# Reshaping a minibinder against a Rathayibacter ParB/Sulfiredoxin domain

A methionine at the very beginning of the target chain offered a greasy, flexible side chain for a binder to gather around. The target was a ParB/Sulfiredoxin domain-containing protein from an unclassified Rathayibacter, possibly just one domain of it, and the binder was an 84-residue helical miniprotein. All structures and effects described here came from computation, not from experiment.

Target sequence: MVALSDIDDSDSRIVGGQDFGKGYSPQDLEWALNAFVDVVVPTVAAGGTIDDLRARDAAEGRMGTRSYSDTYSGFLDGDAIKLDGVSGSFEVKNGYHRIWVARRMGLDSIPARVNDGG

Starting binder: SVKSAFFLKLYRYLKKNGGKISLEKLKKLFTEFLENMIKNMPENKKEYEKYLKKIDDPEFAKKLQEEMLKKYGILLKFFQKNMQ

Modelled complex:
Amino acid sequence: MVALSDIDDSDSRIVGGQDFGKGYSPQDLEWALNAFVDVVVPTVAAGGTIDDLRARDAAEGRMGTRSYSDTYSGFLDGDAIKLDGVSGSFEVKNGYHRIWVARRMGLDSIPARVNDGG
Amino acid sequence: SVKSAFFLKLYRYLKKNGGKISLEKLKKLFTEFLENMIKNMPENKKEYEKYLKKIDDPEFAKKLQEEMLKKYGILLKFFQKNMQ
Repeated sequence: MVALSDIDDSDSRIVGGQDFGKGYSPQDLEWALNAFVDVVVPTVAAGGTIDDLRARDAAEGRMGTRSYSDTYSGFLDGDAIKLDGVSGSFEVKNGYHRIWVARRMGLDSIPARVNDGG
Repeated sequence: SVKSAFFLKLYRYLKKNGGKISLEKLKKLFTEFLENMIKNMPENKKEYEKYLKKIDDPEFAKKLQEEMLKKYGILLKFFQKNMQ
């Protein structure tokens, strides 16, 4: 978990919902943040894998941006939010849309990966 | 659920306060969170308005507190192992 106050996304071009594509709305990201806490984290903490999340998606008829497997990829794996720098002023390498939504939701922190080479 | 997103707002407060929160502070923060969601994420406005009424029920507020503290224990342990 990284504090949103420590993230410098001042170079972001996002000003509103119109800056999101049809396949990934702010509401989809709100859903994904809830699914991360409710399903993805508990599953992985119990020793589960992405295959367990895919099985749950299939059982619940979930696909795309409102699926547990997509949420896993977006917060814990290849599409995780990536930040550079040192504590207190991280630069964004990816994840501008998720950071934007988290700020509008009034969150204080988000899951992210930090590159500590700087 | 809206309670899980609220937890992501609450996580830093709990960490700063040794995993503790009073019922009064919890109600204040949850109310503020819901009001912000109505303003900024209005697609599910009816759901948020429902929870604004529910937080006035002492049994709901007590259950919410218990759930948040339980989630804190799980996520703290998870992030120590799997994230920074």

In the starting model, binder helix 1 lay against target M1, N34, V37, D38 and L107. Helix 2 met target R104 and M105, while helix 4 and the tail covered a hydrophobic patch including target V41 and L76. Each candidate was made from the best design so far, the incumbent, and compared with it. Substitutions always refer to the binder.

## 1. N40Y

The N40Y variant's predicted affinity for the target decreased. In helix 2, N40 had rested against target R104 and hydrogen-bonded to both its side chain and its backbone. Tyrosine left the binder without a reliable pose, perhaps because its long ring could not stand in for a compact amide.

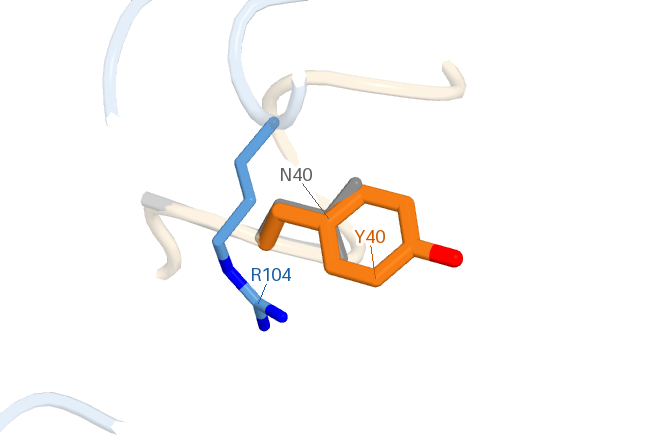
N40Y beside target R104, with the old side chain in gray, the new one in orange and the target in blue. Dashes in these pictures mark polar contacts in a single prediction; the description keeps to bonds found in a majority of the models.

## 2. N40R/M41F

With N40R/M41F, predicted binding fell sharply, and no dependable complex emerged. M41, in the loop after helix 2, had touched target P26 and E30. Arginine at position 40 may have been repelled by target R104, but this candidate could not separate the two substitutions.

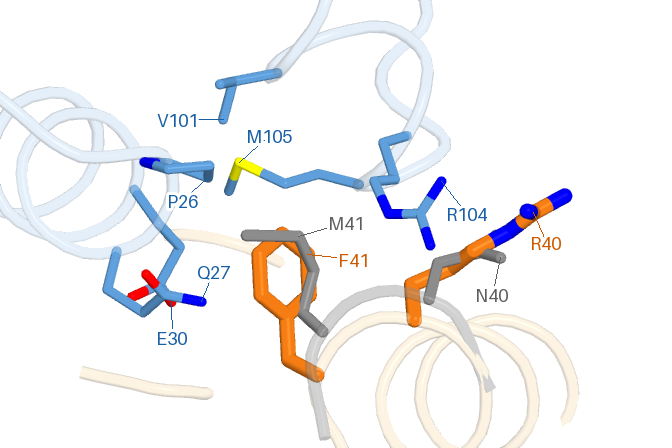
N40R/M41F with target P26, Q27, E30, V101, R104 and M105.

## 3. F33G

Once F33G was introduced, the binder was expected to hold the target more loosely, and its placement became uncertain. F33 had only grazed target M105 and L107, so direct contacts explained little. Glycine removes the side chain and favors helices poorly, which may have unsettled helix 2.

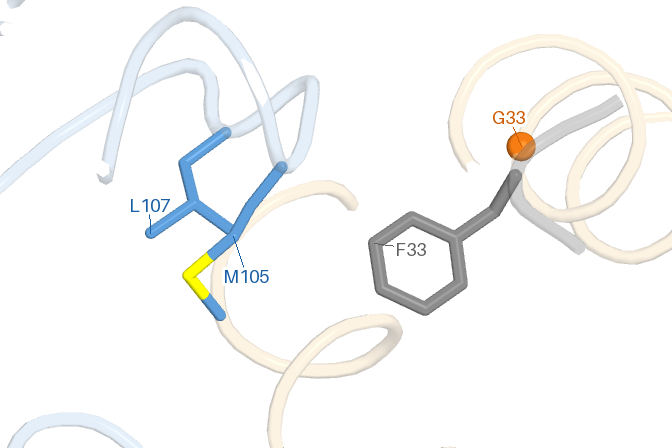
F33G near target M105 and L107.

## 4. R12K/N36L

For binding the target, R12K/N36L was predicted to be far inferior to the incumbent, with no trustworthy pose. R12 in helix 1 had lain against target A3 and D108, and N36 in helix 2 had hydrogen-bonded to the backbone of target R104 and M105. Lysine preserves the charge, whereas leucine's side chain cannot form hydrogen bonds. That made N36L the likelier cause, though the pair did not prove it.

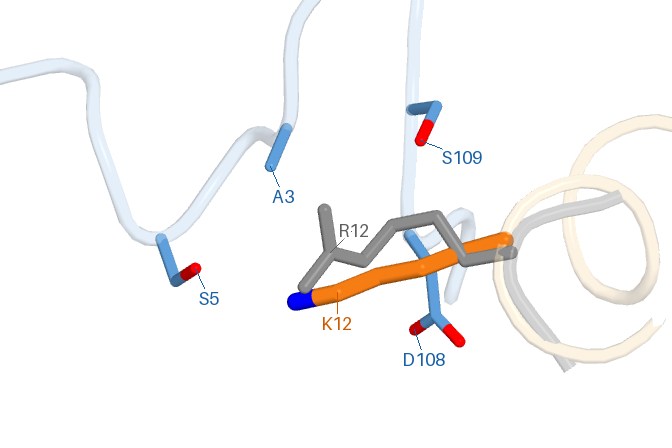
R12K with target A3, S5, D108 and S109.

## 5. N36Y

The N36Y variant's computed affinity dropped steeply, and the binder could not be placed with confidence. Tyrosine can donate a hydrogen bond, but its hydroxyl sits at the far end of a rigid ring, probably too far out for the target backbone at R104 and M105.

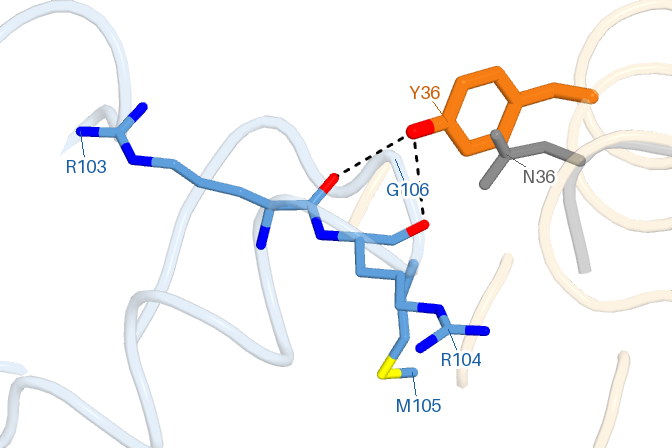
N36Y beside target R103, R104, M105 and G106.

## 6. N36S

For N36S, modelled binding also went far down, again without a settled pose. Serine is small and polar, so excess bulk could not explain every loss here. Together, the replacements suggested that bridging the target backbone at R104 and M105 took both the reach and the amide of asparagine.

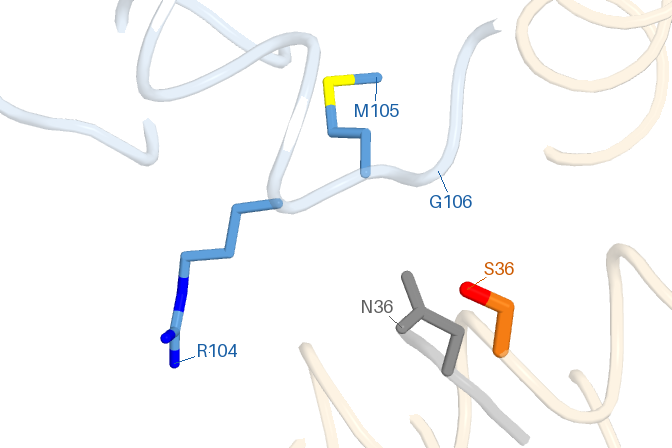
N36S beside target R104, M105 and G106.

## 7. Q84D

With Q84D in place, the binder was predicted to bind about as before. Its last residue had merely brushed target V2 and V114, and aspartate made no lasting contact. The added charge apparently mattered little at this fringe, and the starting design remained the incumbent.

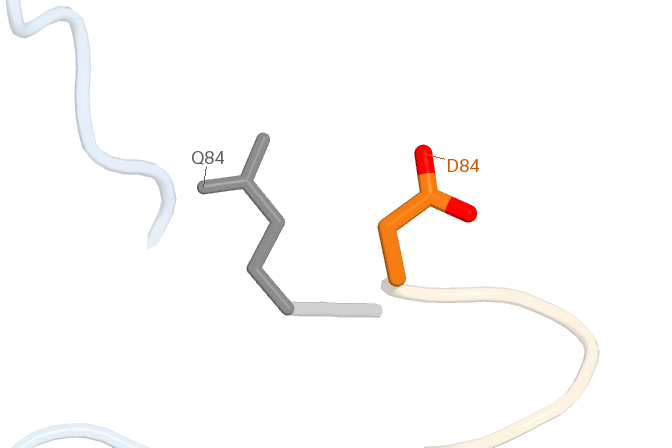
Q84D, with the old binder overlaid on the new pose and no target residue close enough to draw.

## 8. N40W

N40W made the binder far inferior to the incumbent in predicted binding. No convincing pose remained to inspect. Like tyrosine and arginine, tryptophan is much larger than asparagine, which suggested limited room beside target R104.

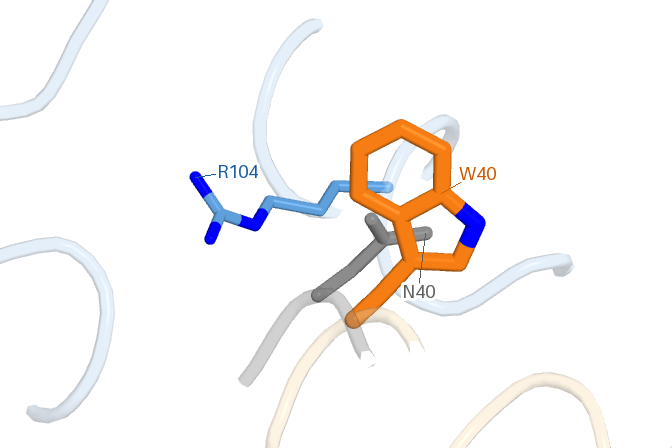
N40W next to target R104.

## 9. S4N

The S4N variant's expected affinity decreased greatly, and its position on the target was unresolved. Near the start of helix 1, S4 had nestled against target N34 and V37 and hydrogen-bonded to D38. Asparagine is also polar, but may have been too large where the two helices approached so closely.

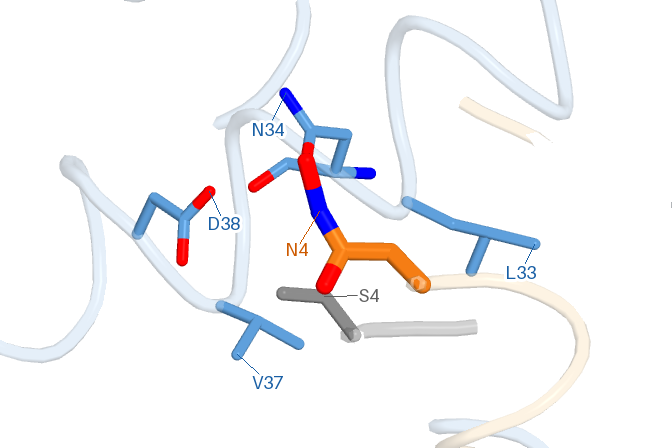
S4N with target L33, N34, V37 and D38.

## 10. L8F

With L8F, predicted binding went up. In helix 1, leucine had contacted target M1, L33, V37 and L107. Phenylalanine kept these and reached F36 and P111, and its backbone gained hydrogen bonds to target D108 and S109. The ring seemed to fill this hydrophobic pocket more completely.

Elsewhere, binder F33 settled against target L107, while binder K9 lost its hold on target G106 and L107. The L8F design became the incumbent.

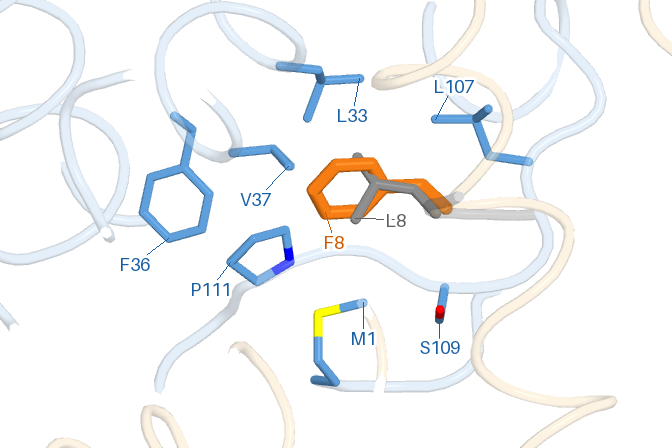
L8F among target M1, L33, F36, V37, L107, S109 and P111.

## 11. Y11M

Carrying Y11M, the binder was expected to bind much as before. Methionine lay against target M1 just as tyrosine had, although binder F8 lost a hydrogen bond to target S109. Nonpolar contact seemed sufficient at this helix 1 position, with no need for a ring. The incumbent kept Y11.

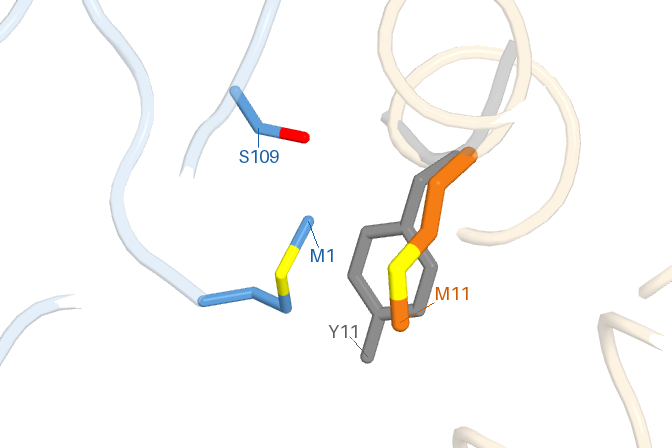
Y11M near target M1 and S109.

## 12. F8W/K9Y

In computed binding, F8W/K9Y fell far below the incumbent and gave no reliable pose. F8 had occupied the pocket, while K9 only skimmed target G106, L107 and D108. Tryptophan may have overfilled a space that suited phenylalanine, but a penalty from K9Y could not be excluded.

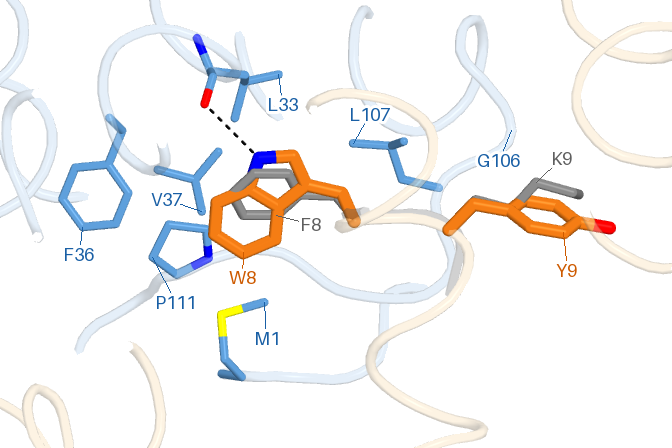
F8W/K9Y with target M1, L33, F36, V37, G106, L107 and P111.

## 13. F79V

The F79V variant's predicted affinity was maintained. In helix 4, F79 had covered target M1, F36 and P111, whereas valine scarcely reached M1. Binder L75 picked up contact with target M1, possibly offsetting the loss. With no clear gain, F79 stayed.

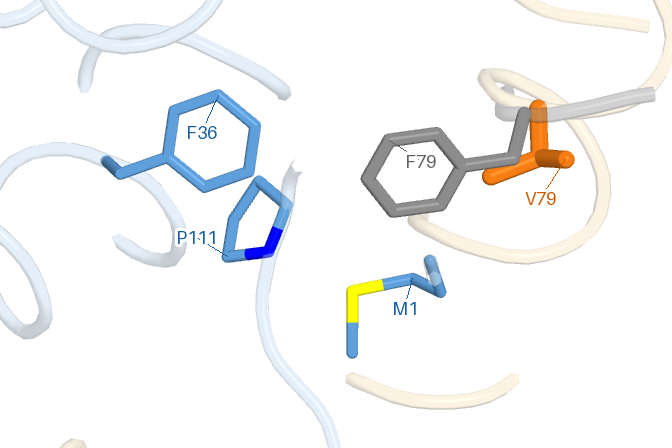
F79V with target M1, F36 and P111.

## 14. M41F

For M41F alone, modelled binding stayed put. Phenylalanine retained methionine's contacts with target P26 and M105 and added R104, while binder S4 traded its hydrogen bond to target D38 for one to N34. This tolerance pointed to N40R as the problem in candidate 2, although the incumbent had since changed. M41 was retained.

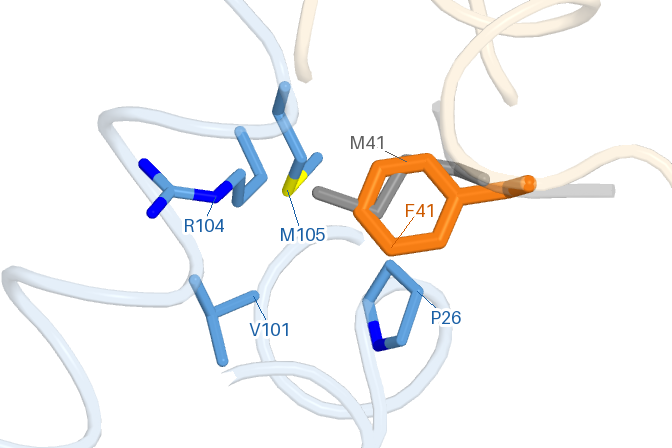
M41F near target P26, V101, R104 and M105, with the old binder overlaid on the new pose.

## 15. R12W/M83Y

Once R12W/M83Y was introduced, the binder was predicted to bind far more tightly. In the tail, M83 had by now only a glancing contact with the target. Tyrosine lay against target L76, A112 and R113 and hydrogen-bonded to the backbone of F75, a good match for a ring with a polar tip. W12 kept arginine's contact with target A3 but gave up its hydrogen bond to target S5.

Binder N44 also gained a hydrogen bond to target E30. The contacts pointed toward Y83, but neither substitution was tested alone. Both entered the incumbent.

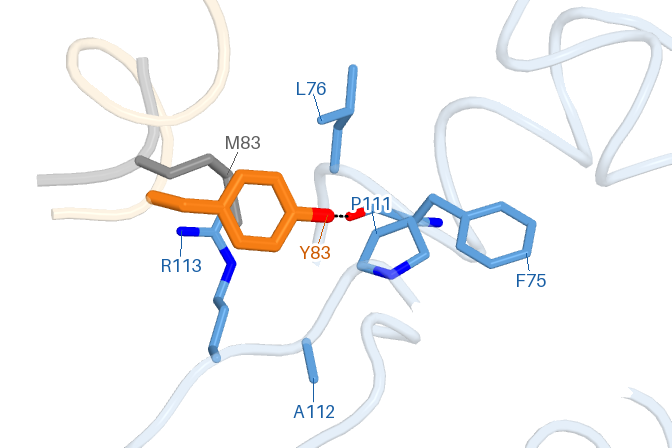
M83Y with target F75, L76, P111, A112 and R113.

## 16. S1R

S1R left the binder far inferior to the incumbent in expected binding. The backbone of its first residue switched its hydrogen bond from target D38 to N34, and arginine formed no salt bridge with D38. Binder S4 lost contact with target V37, E43 its salt bridge to target R66, and Y83 its bond to target F75. Such scattered losses suggested a shift of the whole binder.

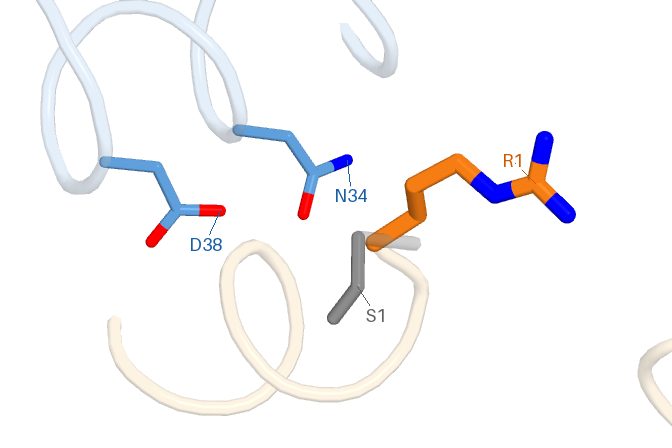
S1R beside target N34 and D38.

## 17. L75W

The L75W variant's predicted affinity increased. Leucine in helix 4 had touched only target V41, whereas tryptophan spanned M1, F36, V37 and V41. Its broad ring plausibly covered hydrophobic surface beyond leucine's reach.

Binder K9 also gained a salt bridge to target D108, and W12 a contact with target S109, though the backbones of binder F8 and N40 each lost a hydrogen bond. L75W was carried forward.

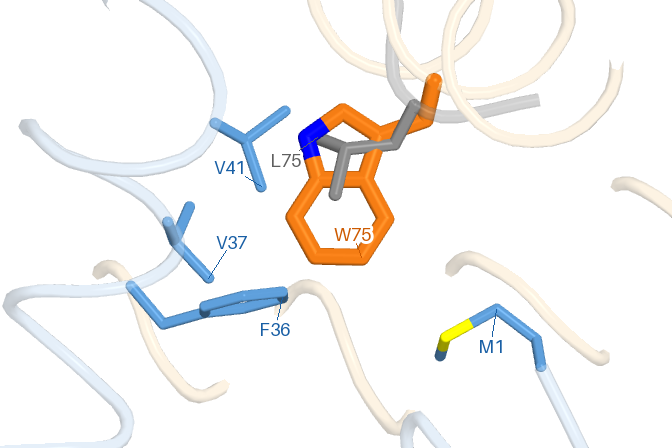
L75W against target M1, F36, V37 and V41.

## 18. V2I/Y11S

With V2I/Y11S, computed binding went down heavily. At binder position 2, isoleucine only brushed target N34, as valine had. Serine at position 11 lost the contact with target M1 that both tyrosine and methionine had supplied. Binder S1, S4 and F8 also lost backbone hydrogen bonds, despite some gains elsewhere. Uncovering target M1 was a plausible cause, but Y11S was not isolated.

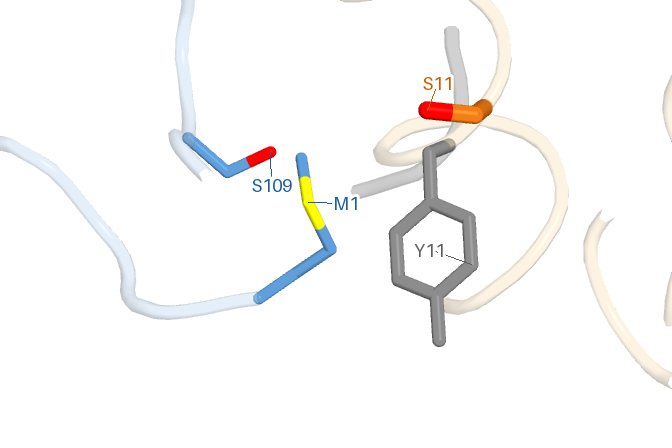
Y11S near target M1 and S109.

## 19. N40H

With N40H, the binder was predicted to bind as before. Histidine still rested against target R104 but lacked the hydrogen bond to its backbone, while binder F8 regained one to target D108. As the smallest replacement tried here, histidine suggested that size mattered more than that particular bond, although the larger ones were tested on the starting design. N40 stayed.

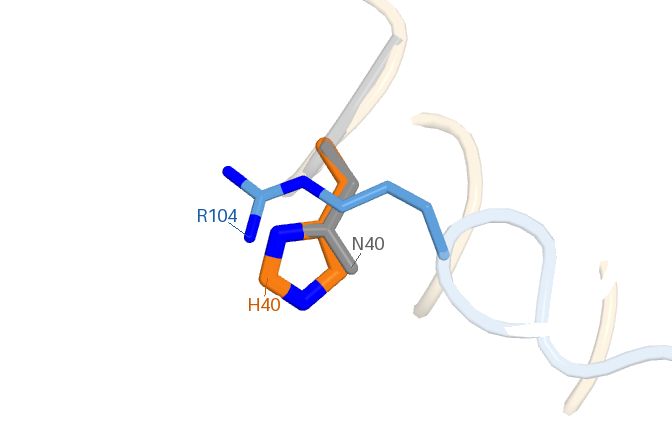
N40H next to target R104.

## What the target wants from a binder

The best design was candidate 17, carrying L8F/R12W/L75W/M83Y. Its modelled interface was confident, and it was predicted to bind far better than the start.

Final binder: SVKSAFFFKLYWYLKKNGGKISLEKLKKLFTEFLENMIKNMPENKKEYEKYLKKIDDPEFAKKLQEEMLKKYGIWLKFFQKNYQ

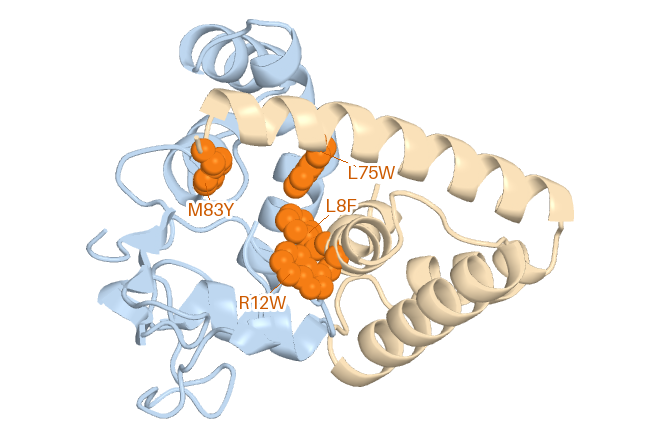
The whole final complex, with the target in pale blue, the binder in pale orange and the side chains changed from the start as orange spheres.

The predictions favored broad aromatic cover of the hydrophobic surface around target M1, F36 and V37. Phenylalanine at binder position 8 and tryptophan at 75 each helped individually, while position 11 appeared to need a sizeable nonpolar group against target M1. Tyrosine at 83, reaching the backbone of target F75, and tryptophan at 12, beside target A3, were favored as a pair.

At the polar contacts, the predictions favored compact side chains: serine at binder positions 1 and 4 near target D38, asparagine at 36 against the backbone of target R104 and M105, and asparagine or histidine at 40. Binder positions 41, 79 and 84 tolerated the replacements tried. The models argued against replacing N36, putting large residues at 40, enlarging S1 or S4, or reducing F33 to glycine, and against the pairs F8W/K9Y and V2I/Y11S.